Single-residue edits to a nanobody designed against a Saccharothrix DivIVA domain-containing protein

The target was a DivIVA domain-containing protein from Saccharothrix, with the sequence: MSFTSHAGKVRDPTLPHAHRVSALKSCVQLYHPLGFQETLEFLRTTAGRFERDENALLAALEVLEQSRAAWQAAVAEYAERRRAEKRAGSRVPREPNPYRPTRWYG

The starting nanobody (VHH), numbered sequentially along the chain, was: QVKLEESGGGLVQAGGSLRLSCAASERIDGLYAMAWFRQAPGAEREFVAVIFWSTGRTYYADSVKGRFTISRDNAKVTVYLQMNNLKREDTAVYFCAVLVFGSGGYYGGVDIYWGQGTQVTVSS

Predicted starting complex, target first:
């Protein structure tokens, strides 16, 4: 199930609040720029007790969505810059991709 | 560095009103939100209200919904909190915050800038 499908469940007032909270956690599973637990804690810090408060839940989702949108824009910008470098004959990126989703290979 | 300057706190009787203001020291590029938090003595800082700048969308903690209104000055980086029908449990230090999305040293991150806080005390 996609991020946007889970976000739709967070916004669905016909669902029990606990199910809407689970959907927010599923959004974080698909996009967790700080790591799963740290992203959840950040959302609690910036939007409040989303486990208990509907408006905190919606605010937390929008914080997460704004972060995701900014990340997606940065990835797209990097990809376009890479295409321009290749058209100019550069086979090696001037900069490594700083916007890849974190998957550490240690 | 973005600095936030809060004003409007004070002592007010229960049932009264106050209006808090918060101004950023400089323009903010990109996506951001401005928010109010509060911290009562012996408690953790808690969310009060937020406005997302690009959309104007607002959210409120359940405890203040219908009594508090967050708003902005469209011409500058300034946010307000109109607090009506104040109760003793609203007594706290109120903090302004700016959430800046996609900040440069951190991929997909959010930077938070905090104000110094302004005291609101609700008597009787």
């Amino acid at each position: 199930m996609s991020f946007t499908s889970h976000a739709g469940k967070v916004r669905d007032p016909t669902l029990p609040h606990a199910h809407r909270v689970s959907a927010l956690k599923s959004c974080v599973q698909l996009y967790h720029p700080l790591g799963f637990q740290e992203t959840l804690e950040f959302l609690r810090t910036t939007a409040g007790r989303f486990e208990r408060d509907e408006n905190a839940l919606l605010a937390a989702l929008e914080v997460l969505e704004q972060s995701r949108a900014a990340w997606q824009a940065a990835v797209a910008e990097y990809a376009e810059r890479r295409r321009a470098e290749k058209r100019a004959g550069s086979r090696v990126p001037r900069e490594p991709n700083p916007y890849r989703p974190t998957r550490w290979y240690g | 560095q973005v600095k936030l300057e809060e004003s409007g706190g004070g002592l007010v009787q229960a049932g009264g009103s106050l209006r808090l203001s918060c101004a950023a020291s400089e323009r903010i590029d990109g996506l951001y939100a401005m928010a109010w938090f509060r911290q009562a003595p012996g408690a953790e800082r808690e969310f009060v209200a937020v406005i997302f700048w690009s959309t104007g969308r607002t959210y409120y903690a359940d405890s203040v919904k219908g009594r508090f209104t967050i708003s902005r000055d469209n011409a500058k980086v300034t946010v307000y909190l109109q607090m009506n029908n104040l109760k003793r449990e609203d007594t706290a230090v109120y903090f302004c915050a700016v959430l800046v999305f996609g900040s440069g040293g951190y991929y997909g991150g959010v930077d938070i800038y905090w104000g110094q806080g302004t005291q609101v005390t609700v008597s009787s």

All structures and outcomes described here were computed, and none was measured experimentally.

The first trial, Tyr59→Phe in the binder's CDR2, ranked lower than the starting design and was not kept. Tyr59 had rested against target Leu58, Ala59 and Glu62 and formed a hydrogen bond with Glu62. Phenylalanine lacks the hydroxyl, so loss of that bond was a plausible cause, although the variant could not be placed reliably on the target.

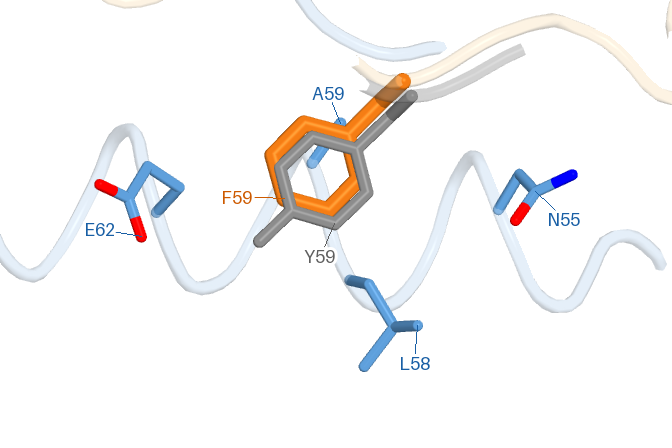
Tyr59→Phe, with the old side chain in gray, the new one in orange and target Asn55, Leu58, Ala59 and Glu62 in blue. Each close-up shows one of several predicted models, with close polar atoms joined by dashes; the text goes by what most predictions agree on, which may be fewer bonds.

Gly109→Phe in CDR3 greatly improved predicted binding, and this variant became the working design. The glycine had only grazed target Ser67. Phenylalanine nestled among target Pro33, Leu34, Thr39, Phe42, Leu64 and Ser67 and made a backbone hydrogen bond to Ser67, while binder Leu31 gained contact with target Gln66. Binder Tyr60 and Gly108 lost their backbone hydrogen bonds to target Asn55 and Ser67, respectively, and binder Leu99 left target Thr46. Filling a largely hydrophobic pocket apparently outweighed these losses.

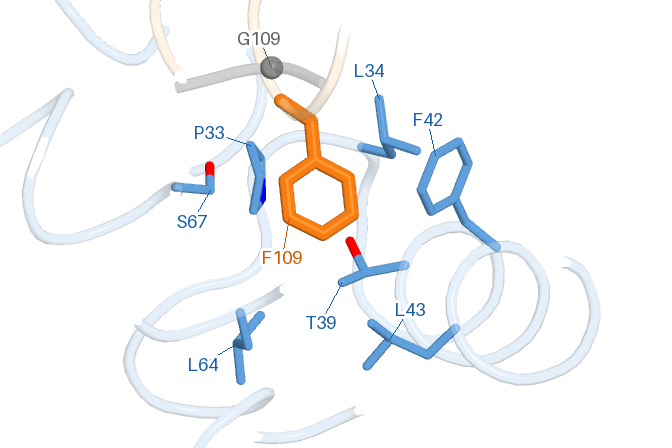
Gly109→Phe with target Pro33, Leu34, Thr39, Phe42, Leu43, Leu64 and Ser67.

Phe52→His in CDR2 ranked far below the working design and was discarded. Phe52 had lain across Glu62, Val63 and Gln66 on a target helix, whereas the histidine variant had no dependable binding mode. A smaller, more polar ring probably covered the valine and the aliphatic parts of its neighbors less well.

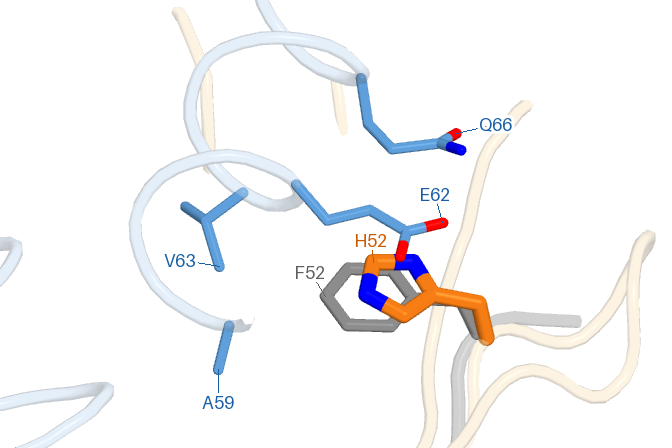
Phe52→His overlaid on the earlier design's pose, with target Ala59, Glu62, Val63 and Gln66.

With Tyr59→Gln, predicted binding was sharply reduced, and tyrosine was retained. The modelled complex was too uncertain to assign new contacts. Glutamine can donate a hydrogen bond, but it presumably could not replace the broad aromatic surface that tyrosine presented to target Leu58, Ala59 and Glu62.

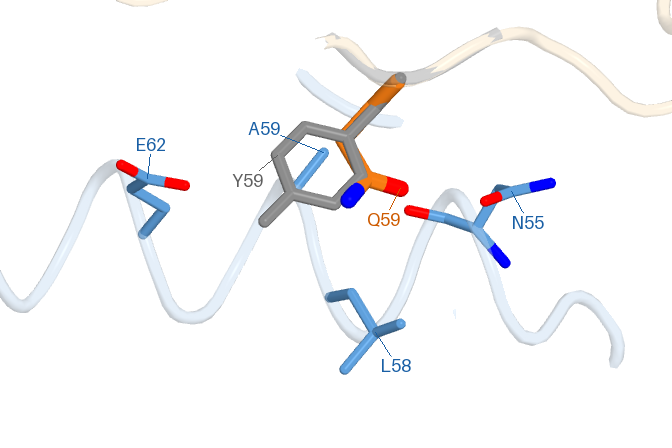
Tyr59→Gln overlaid on the earlier design's pose, with target Asn55, Leu58, Ala59 and Glu62.

Arg57→Tyr in CDR2 underperformed severely in silico and was dropped. Arg57 had formed a salt bridge with target Glu62 while lying near the like-charged target Arg11. No trustworthy pose emerged for the variant, so the cause remained uncertain, but a bulky, rigid ring may have fitted poorly beside these charged residues.

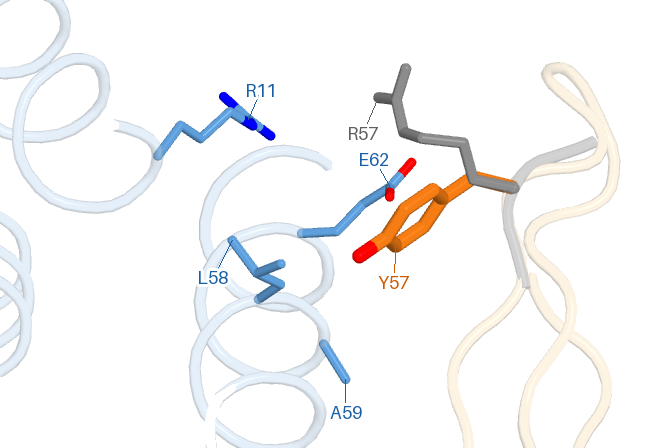
Arg57→Tyr overlaid on the earlier design's pose, with target Arg11, Leu58, Ala59 and Glu62.

The Ser54→Arg variant, also in CDR2, was expected to be a weaker binder and was not adopted. Serine had hydrogen-bonded to target Gln66, which the much longer arginine scarcely contacted. This suggested that a short polar side chain better matched the distance to the glutamine amide.

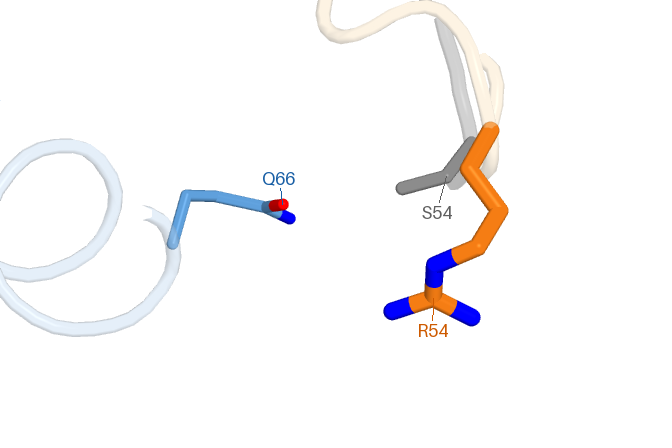
Ser54→Arg with target Gln66.

Tyr59→Phe was tried again, now in the design carrying Phe109, where it ranked lower and was set aside. The ring still met target Leu58, Ala59 and Glu62, but its hydrogen bond to Glu62 was gone. So were the bonds from binder Ser54 to target Gln66 and from binder Thr55 to target Glu62. The hydroxyl therefore seemed to help hold a wider polar network in place.

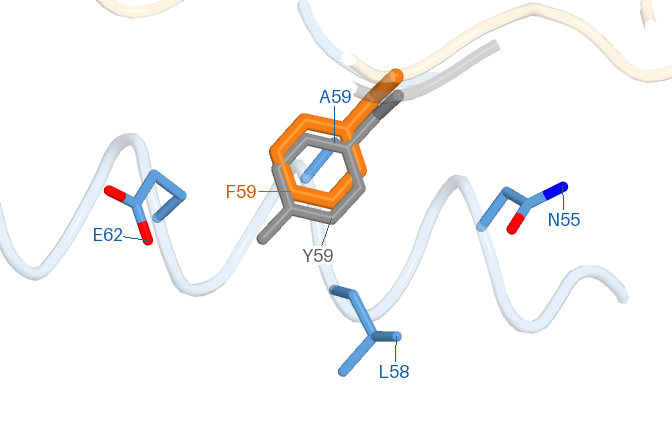
Tyr59→Phe with target Asn55, Leu58, Ala59 and Glu62.

Phe101→Thr in CDR3 greatly reduced predicted binding and was rejected. Phe101 had covered target Val63, Gln66 and Ser67, and without it the binder's placement became unreliable. The short, partly polar threonine was probably unable to span this stretch of the helix.

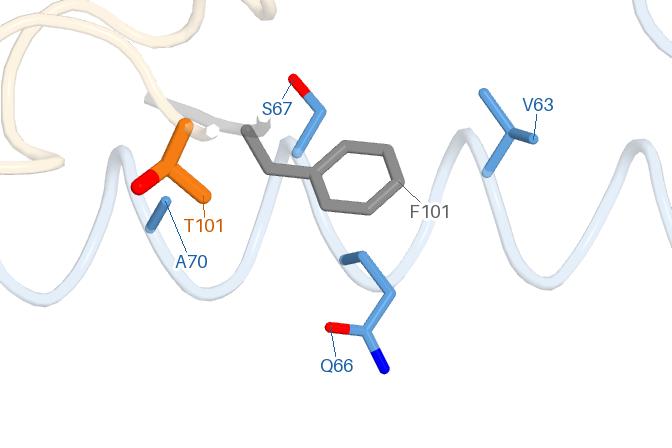
Phe101→Thr overlaid on the earlier design's pose, with target Val63, Gln66, Ser67 and Ala70.

Arg57→Asn outperformed the working design in silico and was carried forward alongside Phe109. Asparagine stayed against target Glu62, exchanging the salt bridge for a hydrogen bond, and removed the positive charge near target Arg11. Binder Phe109 also gained contact with target Tyr31. A compact, neutral amide may have suited the site because it could engage the glutamate without repelling the nearby arginine.

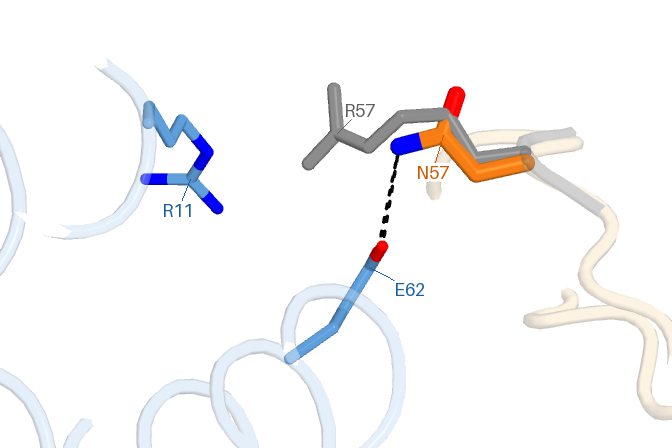
Arg57→Asn with target Arg11 and Glu62.

Val110→Tyr in CDR3 ranked far lower than the new working design and was not kept. Like valine, tyrosine contacted target Phe42, but binder Ile112 lost its own contact with that residue, and binder Phe37 in the framework parted from target Thr46. The large ring appeared to displace neighboring side chains without adding useful packing.

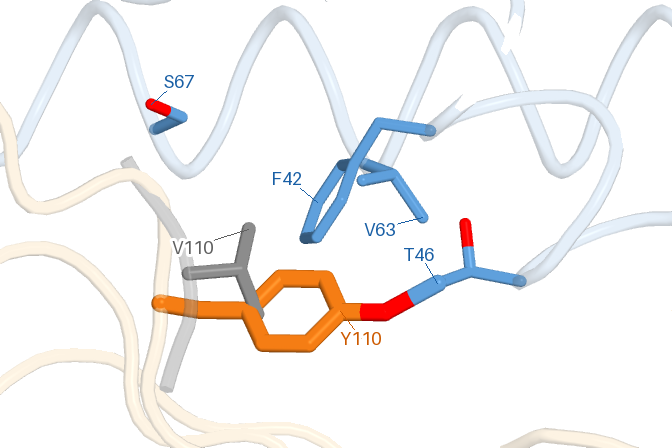
Val110→Tyr with target Phe42, Thr46, Val63 and Ser67.

After Leu31→Gln in CDR1, predicted binding was reduced, so leucine stayed. It had leaned on target Gln66 and Ala70, whereas glutamine made only marginal contact with Gln66. A polar amide was probably a poorer partner for the small nonpolar patch around the alanine.

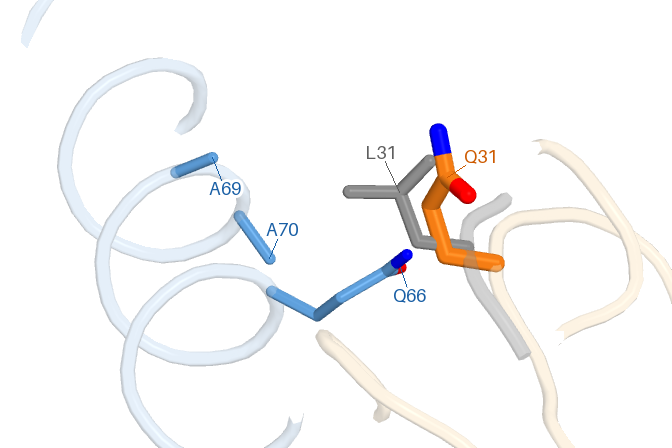
Leu31→Gln with target Gln66, Ala69 and Ala70.

Ile112→Phe in CDR3 was expected to give a much weaker binder and was discarded. Isoleucine had sat against target Phe42, and no credible arrangement of the complex was found once it was replaced. Both side chains are hydrophobic, which tentatively pointed to the size or shape of the ring as the difficulty.

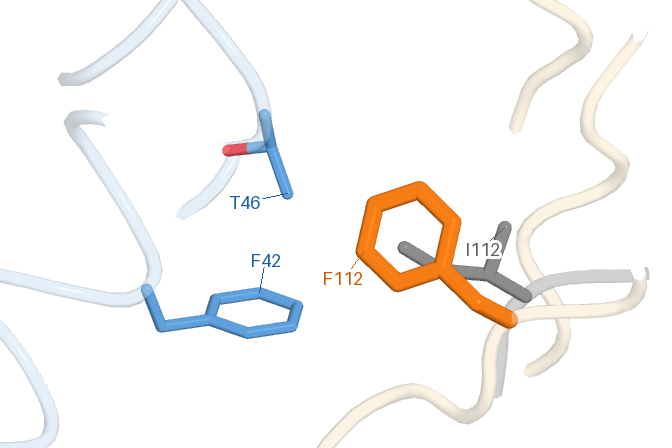
Ile112→Phe with target Phe42 and Thr46.

Tyr106→Ile in CDR3 left predicted binding essentially unchanged, and the working design kept tyrosine. The ring had touched Pro98 in a target loop, and isoleucine reached both Pro98 and the adjacent Tyr99. This site seemed to accept either aromatic or aliphatic packing, with no evident benefit from the added contact.

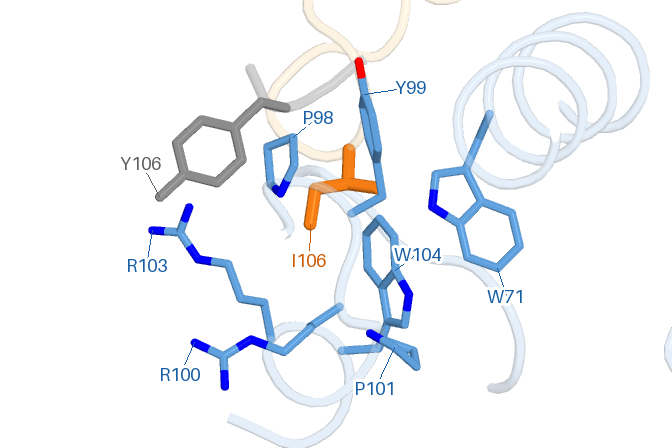
Tyr106→Ile with nearby target residues including Trp71, Pro98, Tyr99 and Pro101.

Val110→Ile ranked about level with the working design and was not carried forward. Isoleucine preserved the contact with target Phe42 and extended to target Pro33, Leu34 and Ser67. Binder Leu99 gained target Thr46 and Val63, but binder Phe47 lost Thr46, and binder Phe109 gave up target Tyr31 and Pro33 while picking up Ala70. The slightly larger side chain apparently redistributed the packing without a net gain.

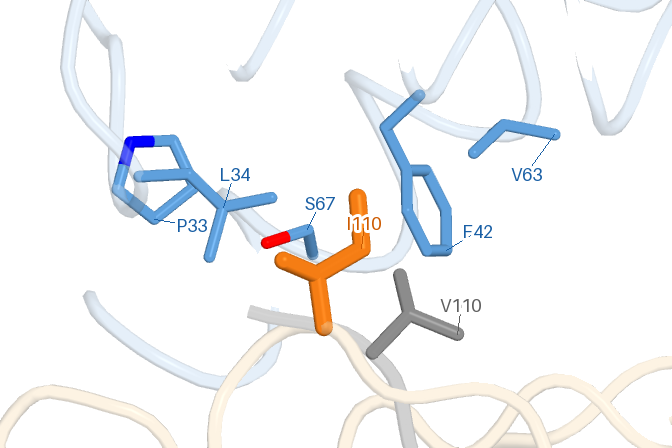
Val110→Ile with target Pro33, Leu34, Phe42, Val63 and Ser67.

The CDR3 edit Gly108→Phe underperformed in silico and was dropped. Glycine had just brushed target Pro33, and the new ring found no consistent partner on the target. Binder Leu99 replaced binder Phe47 against target Thr46, and binder Tyr107 reached target Pro101. These shifts did not clearly explain the result, though the loop may have depended on the flexibility of glycine.

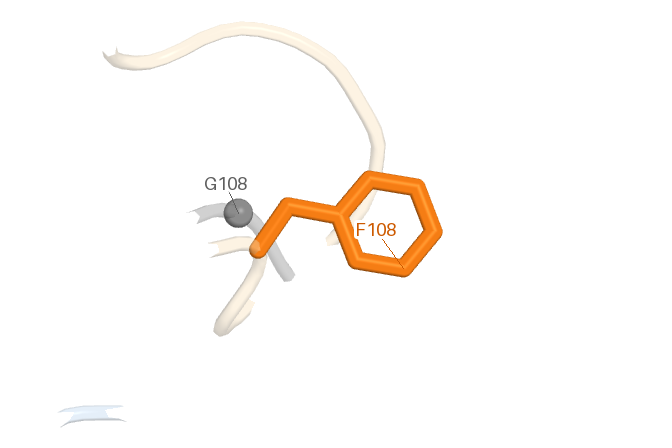
Gly108→Phe, with no target residue near enough to be drawn.

With Phe109→Ile, the design ranked lower, and phenylalanine was retained. The ring had occupied the pocket lined by target Tyr31, Pro33, Leu34, Thr39, Phe42, Leu64 and Ser67, whereas isoleucine hardly reached Leu34 and lost the backbone hydrogen bond to Ser67. Binder Gly108 bonded to that serine instead, binder Tyr107 met target Tyr99, and target Thr46 again exchanged binder Phe47 for Leu99. A shorter, β-branched side chain seemed unable to extend into the pocket.

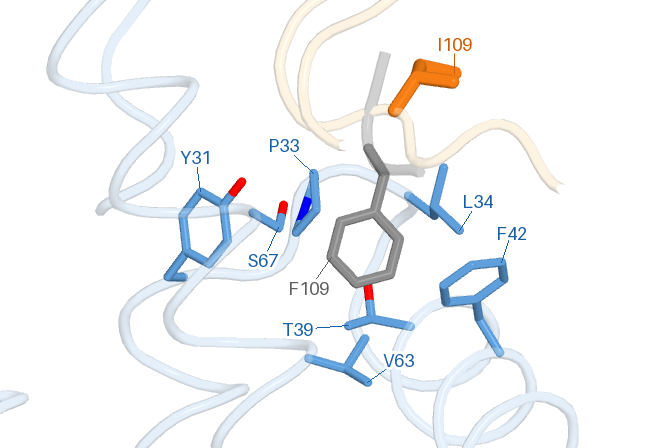
Phe109→Ile with target Tyr31, Pro33, Leu34, Thr39, Phe42, Val63 and Ser67.

Phe101→Tyr caused a large drop in predicted binding and was rejected. Phenylalanine had fitted against target Val63, Gln66 and Ser67, but the variant's position on the target was ill defined. Since only a hydroxyl was added, the site may have lacked the room or a suitable hydrogen-bonding partner for it. Together with the threonine result, this suggested a narrow preference for a nonpolar ring.

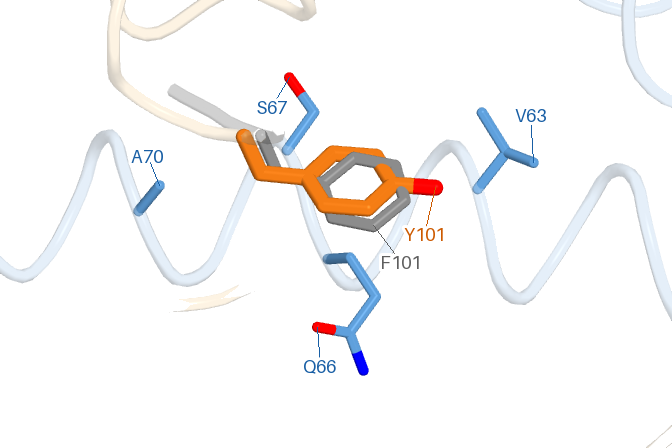
Phe101→Tyr with target Val63, Gln66, Ser67 and Ala70.

The Phe109→Leu variant was expected to be a weaker binder than the working design and was not adopted. Leucine kept the backbone hydrogen bond to target Ser67 and the contacts with Pro33, Leu34, Phe42 and Ser67, but fell short of target Tyr31, Thr39 and Leu64. As with isoleucine, hydrophobicity alone appeared insufficient to match the reach of the phenyl ring.

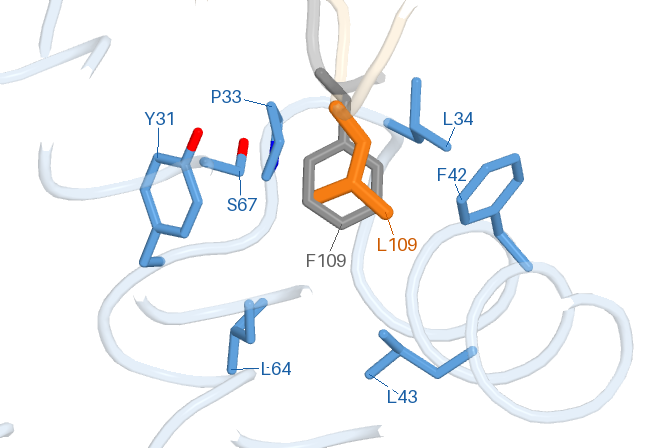
Phe109→Leu with target Tyr31, Pro33, Leu34, Phe42, Leu43, Leu64 and Ser67.

The best design overall combined Gly109→Phe and Arg57→Asn. It ranked far higher than the starting design, and its interface was predicted with confidence. Its sequence was: QVKLEESGGGLVQAGGSLRLSCAASERIDGLYAMAWFRQAPGAEREFVAVIFWSTGNTYYADSVKGRFTISRDNAKVTVYLQMNNLKREDTAVYFCAVLVFGSGGYYGFVDIYWGQGTQVTVSS

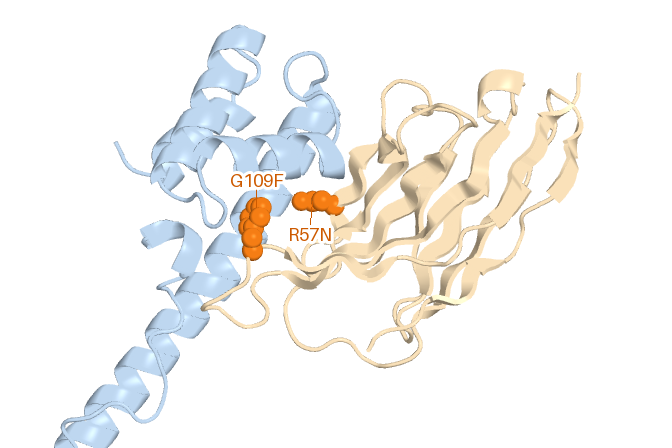
The whole final complex, with the target in pale blue, the binder in pale orange and the side chains of binder Asn57 and Phe109 as orange spheres.

Taken together, the predictions favored an interface carried by aromatic side chains in CDR2 and CDR3. Binder Phe109 filled the pocket around target Leu34, Phe42 and Leu64, binder Phe52 and Phe101 covered the target helix at Val63 and Gln66, and binder Tyr59 supplied both a ring and a hydroxyl at target Glu62. Around this core, the favored design used short, neutral polar residues, with Ser54 bonding to target Gln66 and Thr55 and Asn57 to target Glu62. Aliphatic side chains were preferred at binder position 31, facing target Ala70, and at positions 110 and 112, facing target Phe42. Isoleucine was tolerated at binder positions 106 and 110. The predictions disfavored the aromatic replacements tried at binder positions 57, 108, 110 and 112, arginine at 54, more polar residues at 31, 52 and 101, loss of the hydroxyl or ring at 59, and smaller side chains at 109.